# Mutating a minibinder against Heterodera glycines lysozyme

The binder covers a largely hydrophobic stretch of β-strands, together with an adjoining helix, on lysozyme from Heterodera glycines. It is an 89-residue minibinder whose first strand pairs with a target strand, while its second and third helices lie against the neighbouring surfaces. All structures and binding effects described here are computed predictions, not measurements.

Target sequence: MIAISKAIQGNAAFIDRRFVENFKGMKEANIPTRLAYHYFEGGPNSASAKEQAEHFIRTLDKAGFDPGKDFIVIDVEKDCNKGAVKSEFSEKLVELVKLLKEKVPAKLYIYTNRDGWNSLVDTEHDDFFEQYPLWGH

Starting binder sequence: RRLTRAELDRLYRRESGGGGPPELDTPLDAAAFARRHLPNQPLPVLIDDDGRWAVVPYDPDDPDDLYEEFSGPLRLAAAVRDDERAAAA

Predicted starting complex, target first:
């Protein structure tokens, strides 16, 4: 049995409380495999990689995320990132993944789709991203 | 024994009144639904979909017969399960 809990776009403070309650509920239900999603924002006026990483890490800590058992998913989708500049998007995504891997010793997956990935992410970083499984539709 | 798509649709209609996977309020309710109704499915997946919890079984032998709106999360869940199995080997 696998449970996937997603952060919802919108009011961050309200979303944080809902995510924390849901993730604790997954643990209380004895769900053996738990995935926590972060929707990456690399478009115009989006928060920095550091801000997104720190917010996600604080939220995971409040929720009781266990890096020895639980999994991180970075969601890279076109719909959330209209107007993104490919080079800047790619560099911010690389920075976010590095920050999370440094601070959260959990397995990390990138969820995307081929069209979105090819539109948003430069091939310059292919060597970096080869170390992470890319999953999607 | 696995349920066919037609059997799943009948179960969902009976238990949730809809033609698709149930939409439950909490992960505890979603886990209880899966344990009660899907004990023999290969991979029950519980998905937080905008504050509602969907319960969708994944069938690795017939992945294209799933509810399309959940195909992405279901494929990711299968990948995680496969990685866990490989790590345990």
């Amino acid at each position: 049995m696998i449970a996937i809990s997603k952060a919802i776009q919108g009011n961050a403070a309200f979303i944080d409380r809902r995510f924390v309650e849901n993730f604790k509920g997954m643990k209380e239900a004895n769900i053996p495999t738990r995935l926590a999603y972060h929707y990456f924002e690399g478009g115009p006026n989006s928060a920095s990689a550091k801000e997104q990483a720190e917010h996600f890490i604080r939220t995971l800590d409040k929720a009781g995320f266990d890096p020895g058992k639980d999994f991180i998913v970075i969601d890279v989708e076109k719909d959330c990132n209209k107007g993104a500049v490919k080079s800047e998007f790619s560099e911010k995504l690389v920075e976010l993944v590095k920050l999370l891997k440094e601070k959260v010793p959990a397995k990390l997956y990138i969820y995307t789709n081929r069209d979105g990935w090819n539109s948003l992410v430069d091939t310059e970083h292919d060597d970096f991203f080869e170390q992470y499984p890319l999953w999607g539709h | 024994r696995r349920l066919t798509r037609a059997e799943l649709d009948r179960l969902y209609r009976r238990e949730s009144g809809g033609g698709g996977p149930p939409e439950l309020d909490t992960p505890l309710d979603a886990a209880a639904f899966a344990r009660r109704h899907l004990p023999n499915q290969p991979l029950p997946v519980l998905i937080d979909d905008d504050g509602r919890w969907a319960v969708v079984p994944y069938d690795p032998d017939d992945p294209d017969d799933l509810y399309e709106e959940f195909s992405g999360p279901l494929r990711l869940a299968a990948a995680v399960r496969d990685d866990e199995r490989a790590a345990a080997a």

Each round mutates the current lead, which at first is the starting design.

## Round 1: G72L

G72L, in the binder's third helix, leaves the modelled interface about as good as before. Glycine only grazes target Tyr111 and His137, whereas leucine rests against Tyr111 and Trp135. Contacts with target Met1 and Tyr37 are lost elsewhere, which may cancel the gain. Gly72 stays.

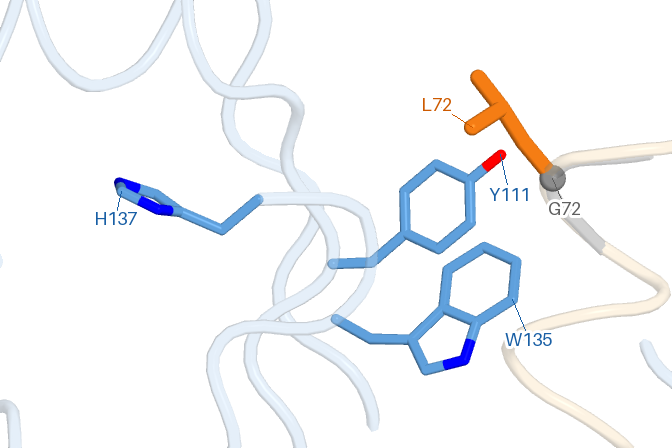
G72L beside target Tyr111, Trp135 and His137, with the old residue in gray, the new in orange and the target's residues in blue. Only one of the repeated predictions is pictured each time, with dashes for its possible hydrogen bonds; the text goes by what most predictions agree on, which may be fewer bonds.

## Round 2: A79W

With A79W, also in the third helix, the modelled interface deteriorates sharply. Alanine sits against target Trp135, and the tryptophan variant cannot be placed reliably on the target. A space that suits a methyl group probably cannot hold an indole ring, so Ala79 is retained.

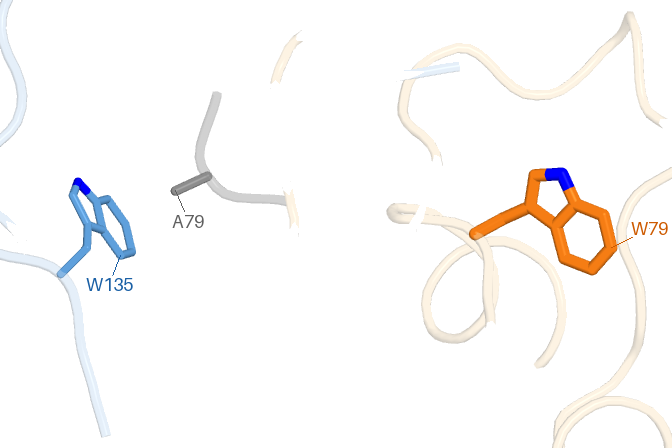
A79W near target Trp135, with the variant laid onto the earlier design's pose.

## Round 3: L76V

L76V shortens a third-helix side chain and makes little difference by the score. Leucine reaches target Leu35, Tyr37, Val73, Tyr109, Tyr111 and Trp135, while valine keeps only Val73 and Tyr111. The contacts do not explain why this loss is tolerated. The current lead keeps leucine.

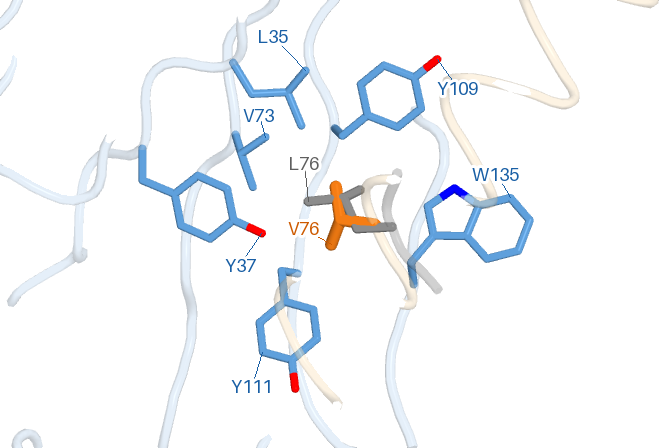
L76V among target Leu35, Tyr37, Val73, Tyr109, Tyr111 and Trp135.

## Round 4: R35H

R35H, in the second helix, comes out level with the current lead. Arginine touches target Met1 and hydrogen-bonds to the backbone of Ala29 and Asn30; histidine makes no lasting contact. Those bonds may contribute little because water can replace them. The mutation is not carried forward.

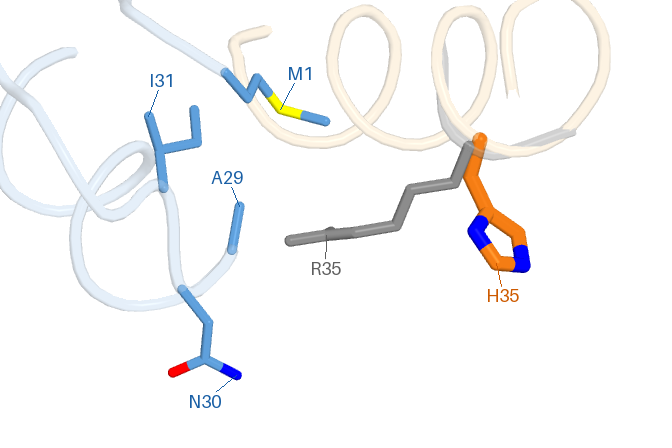
R35H with target Met1, Ala29, Asn30 and Ile31.

## Round 5: L46T

The first-strand mutation L46T is far inferior by the score. Leucine forms backbone hydrogen bonds with target Ile2 and Ile4, and its side chain lies against Met1, Ala3 and Ile31. The variant yields no dependable arrangement to inspect, but threonine's branch next to the backbone may fit this paired strand poorly. Leu46 remains.

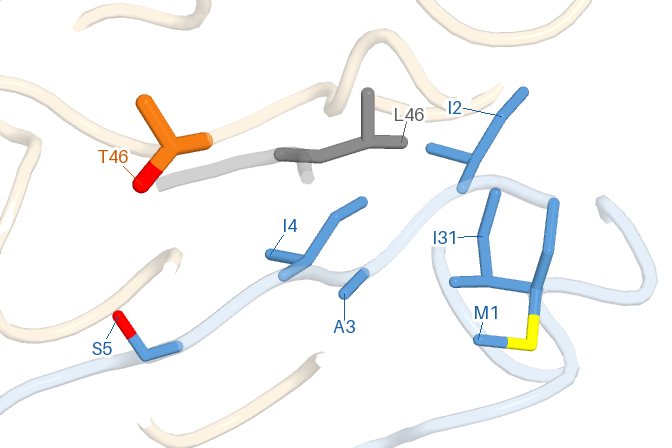
L46T alongside target Met1 through Ser5 and Ile31.

## Round 6: L28R/W53Y

When L28R in the second helix is combined with W53Y in the second strand, the modelled interface improves. Binder Arg28 trades leucine's contact with target Ala29 for one with Gly25 and a salt bridge to target Glu28. Binder Tyr53 still covers target Asn22 and Met26, gives up Ile4, and hydrogen-bonds to Ser5. Elsewhere, binder Pro27 loses target Gly25, and binder Asp48 loses its bond to target Asn22.

Both new side chains plausibly suit this partly polar surface, but neither can be credited alone. The double mutant becomes the current lead.

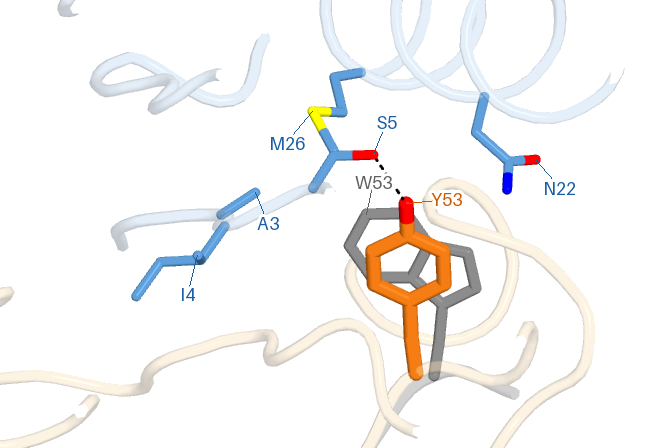
W53Y with target Ala3, Ile4, Ser5, Asn22 and Met26.

## Round 7: G72D

G72D puts a charge on the third helix, and the modelled interface deteriorates. Unlike glycine, aspartate lies firmly against target Tyr111 and His137 and hydrogen-bonds to the tyrosine, but binder Leu76 loses target Tyr109, among other shifts. Since leucine is tolerated here, the likelier cost is stripping water from a carboxylate. Gly72 is kept.

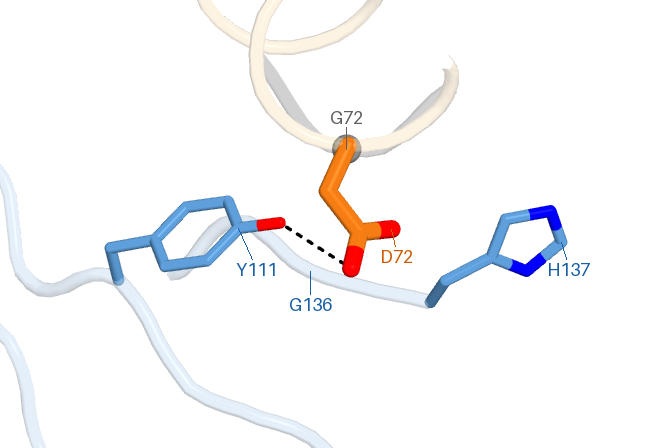
G72D next to target Tyr111, Gly136 and His137.

## Round 8: E84V

E84V, late in the third helix, is superior by the score. Glutamate hydrogen-bonds to target Thr33 and touches Phe71; valine keeps only Phe71, whose ring may prefer a compact nonpolar neighbour. Changes elsewhere could also contribute: binder Val45 meets target Ile4, and binder Asp48 and Tyr53 bond to target Ser5 and Asn22, respectively, although contacts with target Gly25 and Tyr37 lapse. Val84 joins the current lead.

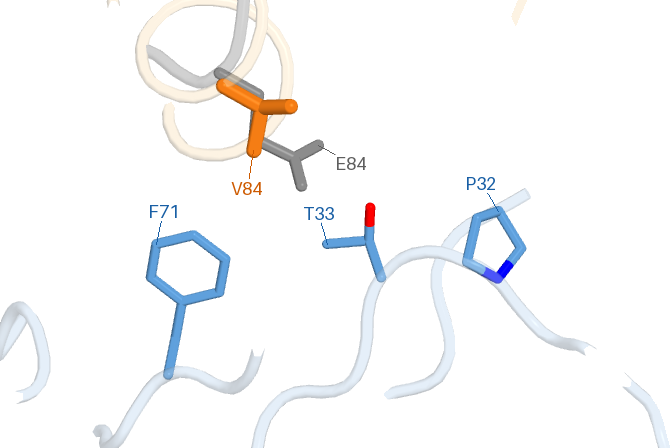
E84V near target Pro32, Thr33 and Phe71.

## Round 9: L76I

The isomer swap L76I proves inferior by the score. Isoleucine holds target Tyr111 and Trp135 but lets go of Leu35, Val73 and Tyr109. The tolerated valine is also β-branched, so branching alone is no explanation. Valine's retention of target Val73 may matter, though it is tested in an earlier lead. Leu76 stays.

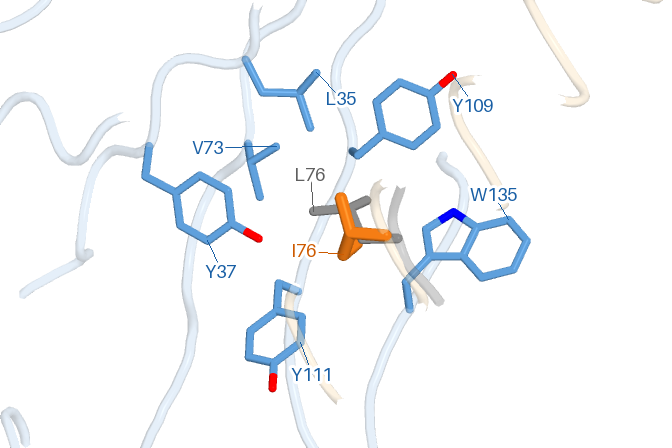
L76I among target Leu35, Tyr37, Val73, Tyr109, Tyr111 and Trp135.

## Round 10: P27L/L46D

P27L/L46D alters the second helix and first strand together, and the modelled interface deteriorates severely. In the current lead, Pro27 lies on target Asn22 and Met26, and Leu46 on target Met1, Ala3 and Ile31. The variant's placement is uncertain. A charge in leucine's nonpolar surroundings is a plausible cause, but the proline replacement could also be responsible. Both mutations are dropped.

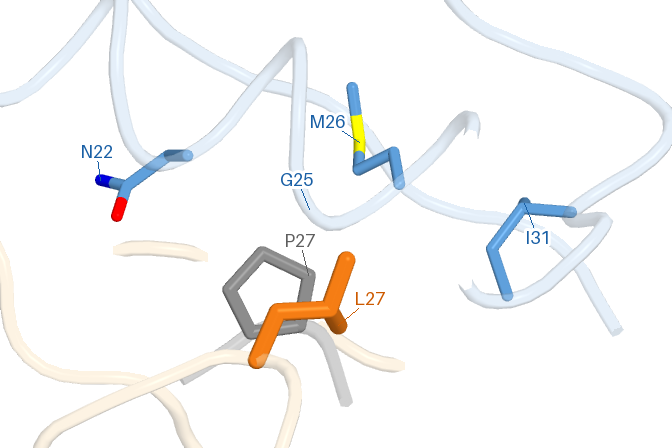
P27L with target Asn22, Gly25, Met26 and Ile31.

## Round 11: P73W

With P73W in the third helix, the modelled interface improves. Proline touches only target Tyr111, whereas tryptophan spans target Ile4, Tyr37, Val73 and Tyr111. Binder Asp83 also settles against target Lys107. The broad ring probably fills hydrophobic space that proline leaves empty, and Trp73 enters the current lead.

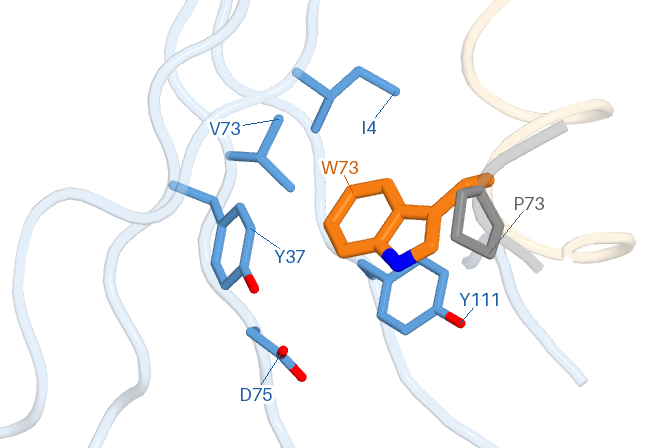
P73W among target Ile4, Tyr37, Val73, Asp75 and Tyr111.

## Round 12: V84H

By the score, V84H is inferior to the current lead. Both side chains touch target Phe71, so the contacts do not account for the difference. Taken with the glutamate result, it suggests a preference for something small and nonpolar. Val84 is retained.

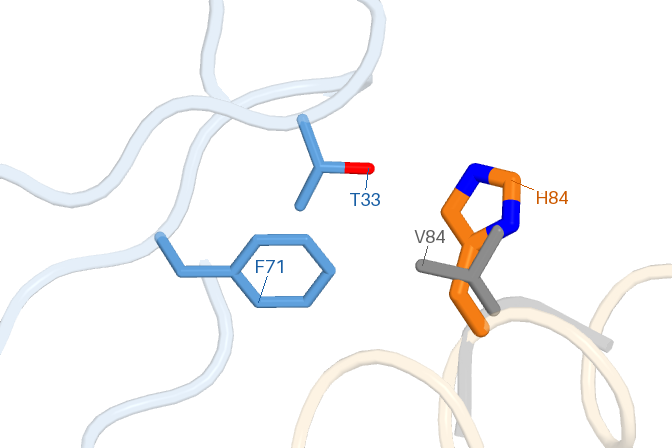
V84H beside target Thr33 and Phe71.

## Round 13: L46N

L46N leaves the design essentially unchanged by the score. Asparagine preserves the backbone bonds to target Ile2 and Ile4 and still touches Ala3, while binder Ala34 picks up target Met1 as position 46 releases it. A hydrophobic side chain is therefore not essential here; compatibility with strand pairing may matter more. The current lead keeps Leu46.

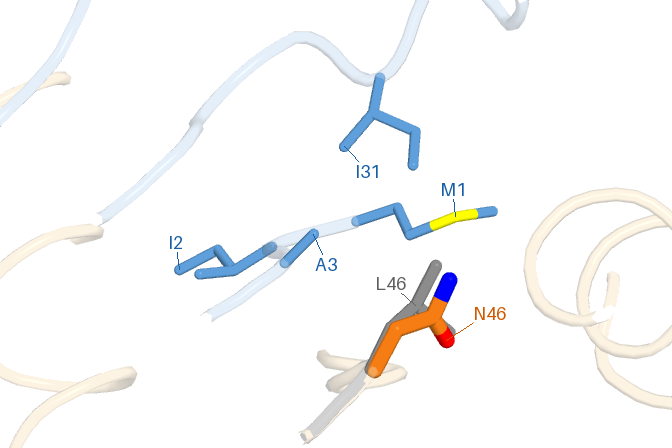
L46N alongside target Met1, Ile2, Ala3 and Ile31.

## Round 14: L76Y

After L76Y, the modelled interface deteriorates greatly. Tyrosine keeps all of leucine's partners and adds target Ile110, including a hydrogen bond to its backbone, while binder Asp83 loses its packing against target Lys107. The added contacts may conceal crowding or the cost of burying a hydroxyl. The mutation is discarded.

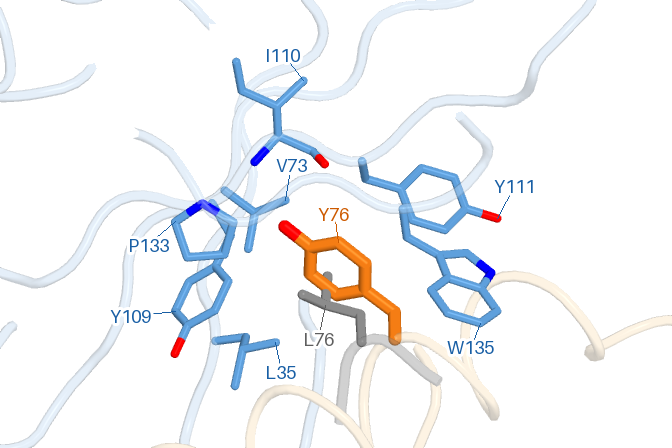
L76Y among target Leu35, Val73, Tyr109, Ile110, Tyr111 and Trp135.

## Round 15: D83H

D83H, in the third helix, is roughly equivalent by the score. Aspartate forms a salt bridge with target Lys107 and a hydrogen bond with Tyr109. Histidine instead leans on target Phe71 and Lys107, and binder Arg75 gains a bond to the backbone of target Gly136. The exchanges appear to balance, and Asp83 stays.

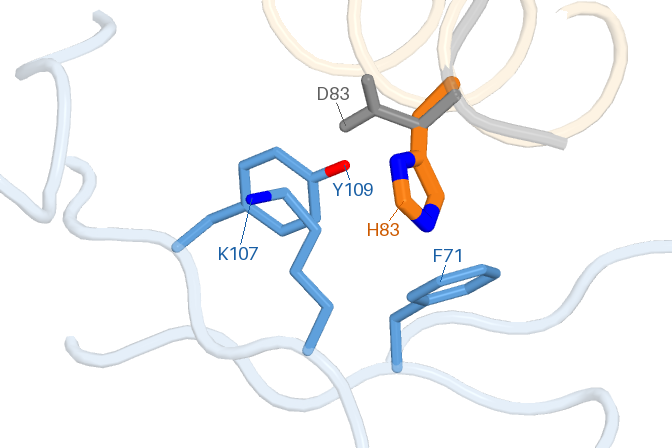
D83H with target Phe71, Lys107 and Tyr109.

## Round 16: V80L

V80L enlarges a third-helix side chain, and the result is inferior by the score. Leucine adds target Thr33 to valine's partners Leu35, Phe71 and Tyr109. However, binder Leu76 loses target Tyr111, and binder Asp83 no longer packs against target Lys107, suggesting that the extra bulk nudges the helix. Val80 remains.

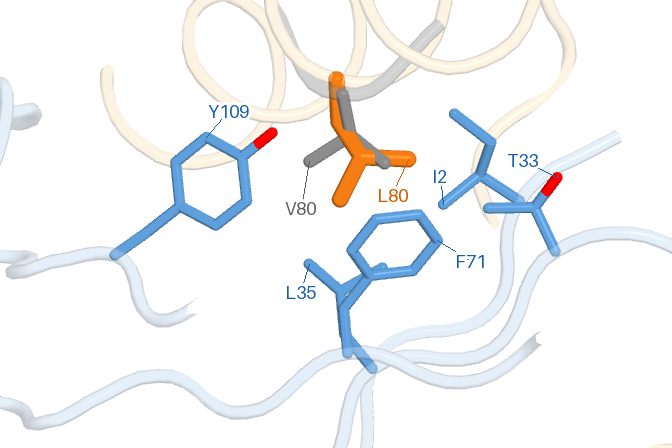
V80L among target Ile2, Thr33, Leu35, Phe71 and Tyr109.

## The design carrying L28R/W53Y/P73W/E84V

The best design overall carries L28R/W53Y/P73W/E84V. It is far superior to the start by the score, and its interface is predicted with confidence.

Final binder sequence: RRLTRAELDRLYRRESGGGGPPELDTPRDAAAFARRHLPNQPLPVLIDDDGRYAVVPYDPDDPDDLYEEFSGWLRLAAAVRDDVRAAAA

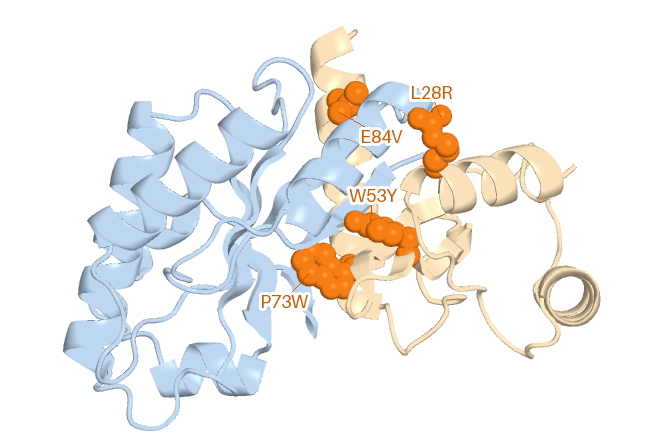
The whole final complex, with the target pale blue, the binder pale orange and side chains that differ from the start as orange spheres.

## What this target wants from a binder

The predictions favor a binder that pairs its backbone at positions 44, 46 and 48 with target Ile2 and Ile4. Position 46 accepts leucine or asparagine; threonine is best avoided, and aspartate is suspect, though tested only alongside P27L. Near the target helix, binder Arg28 and Tyr53 are favored as a pair, offering a charge to target Glu28 and a hydroxyl to target Ser5 and Asn22.

Along the binder's third helix, the predictions favor nonpolar side chains sized to each site: a large aromatic at 73, leucine at 76 (valine is tolerated), alanine at 79, and valine at 80 and 84. They disfavor aspartate at 72, isoleucine or tyrosine at 76, extra bulk at 79 or 80, and glutamate or histidine at 84. The polar contacts of binder Arg35 and Asp83 appear replaceable, and added contacts alone do not ensure stronger predicted binding.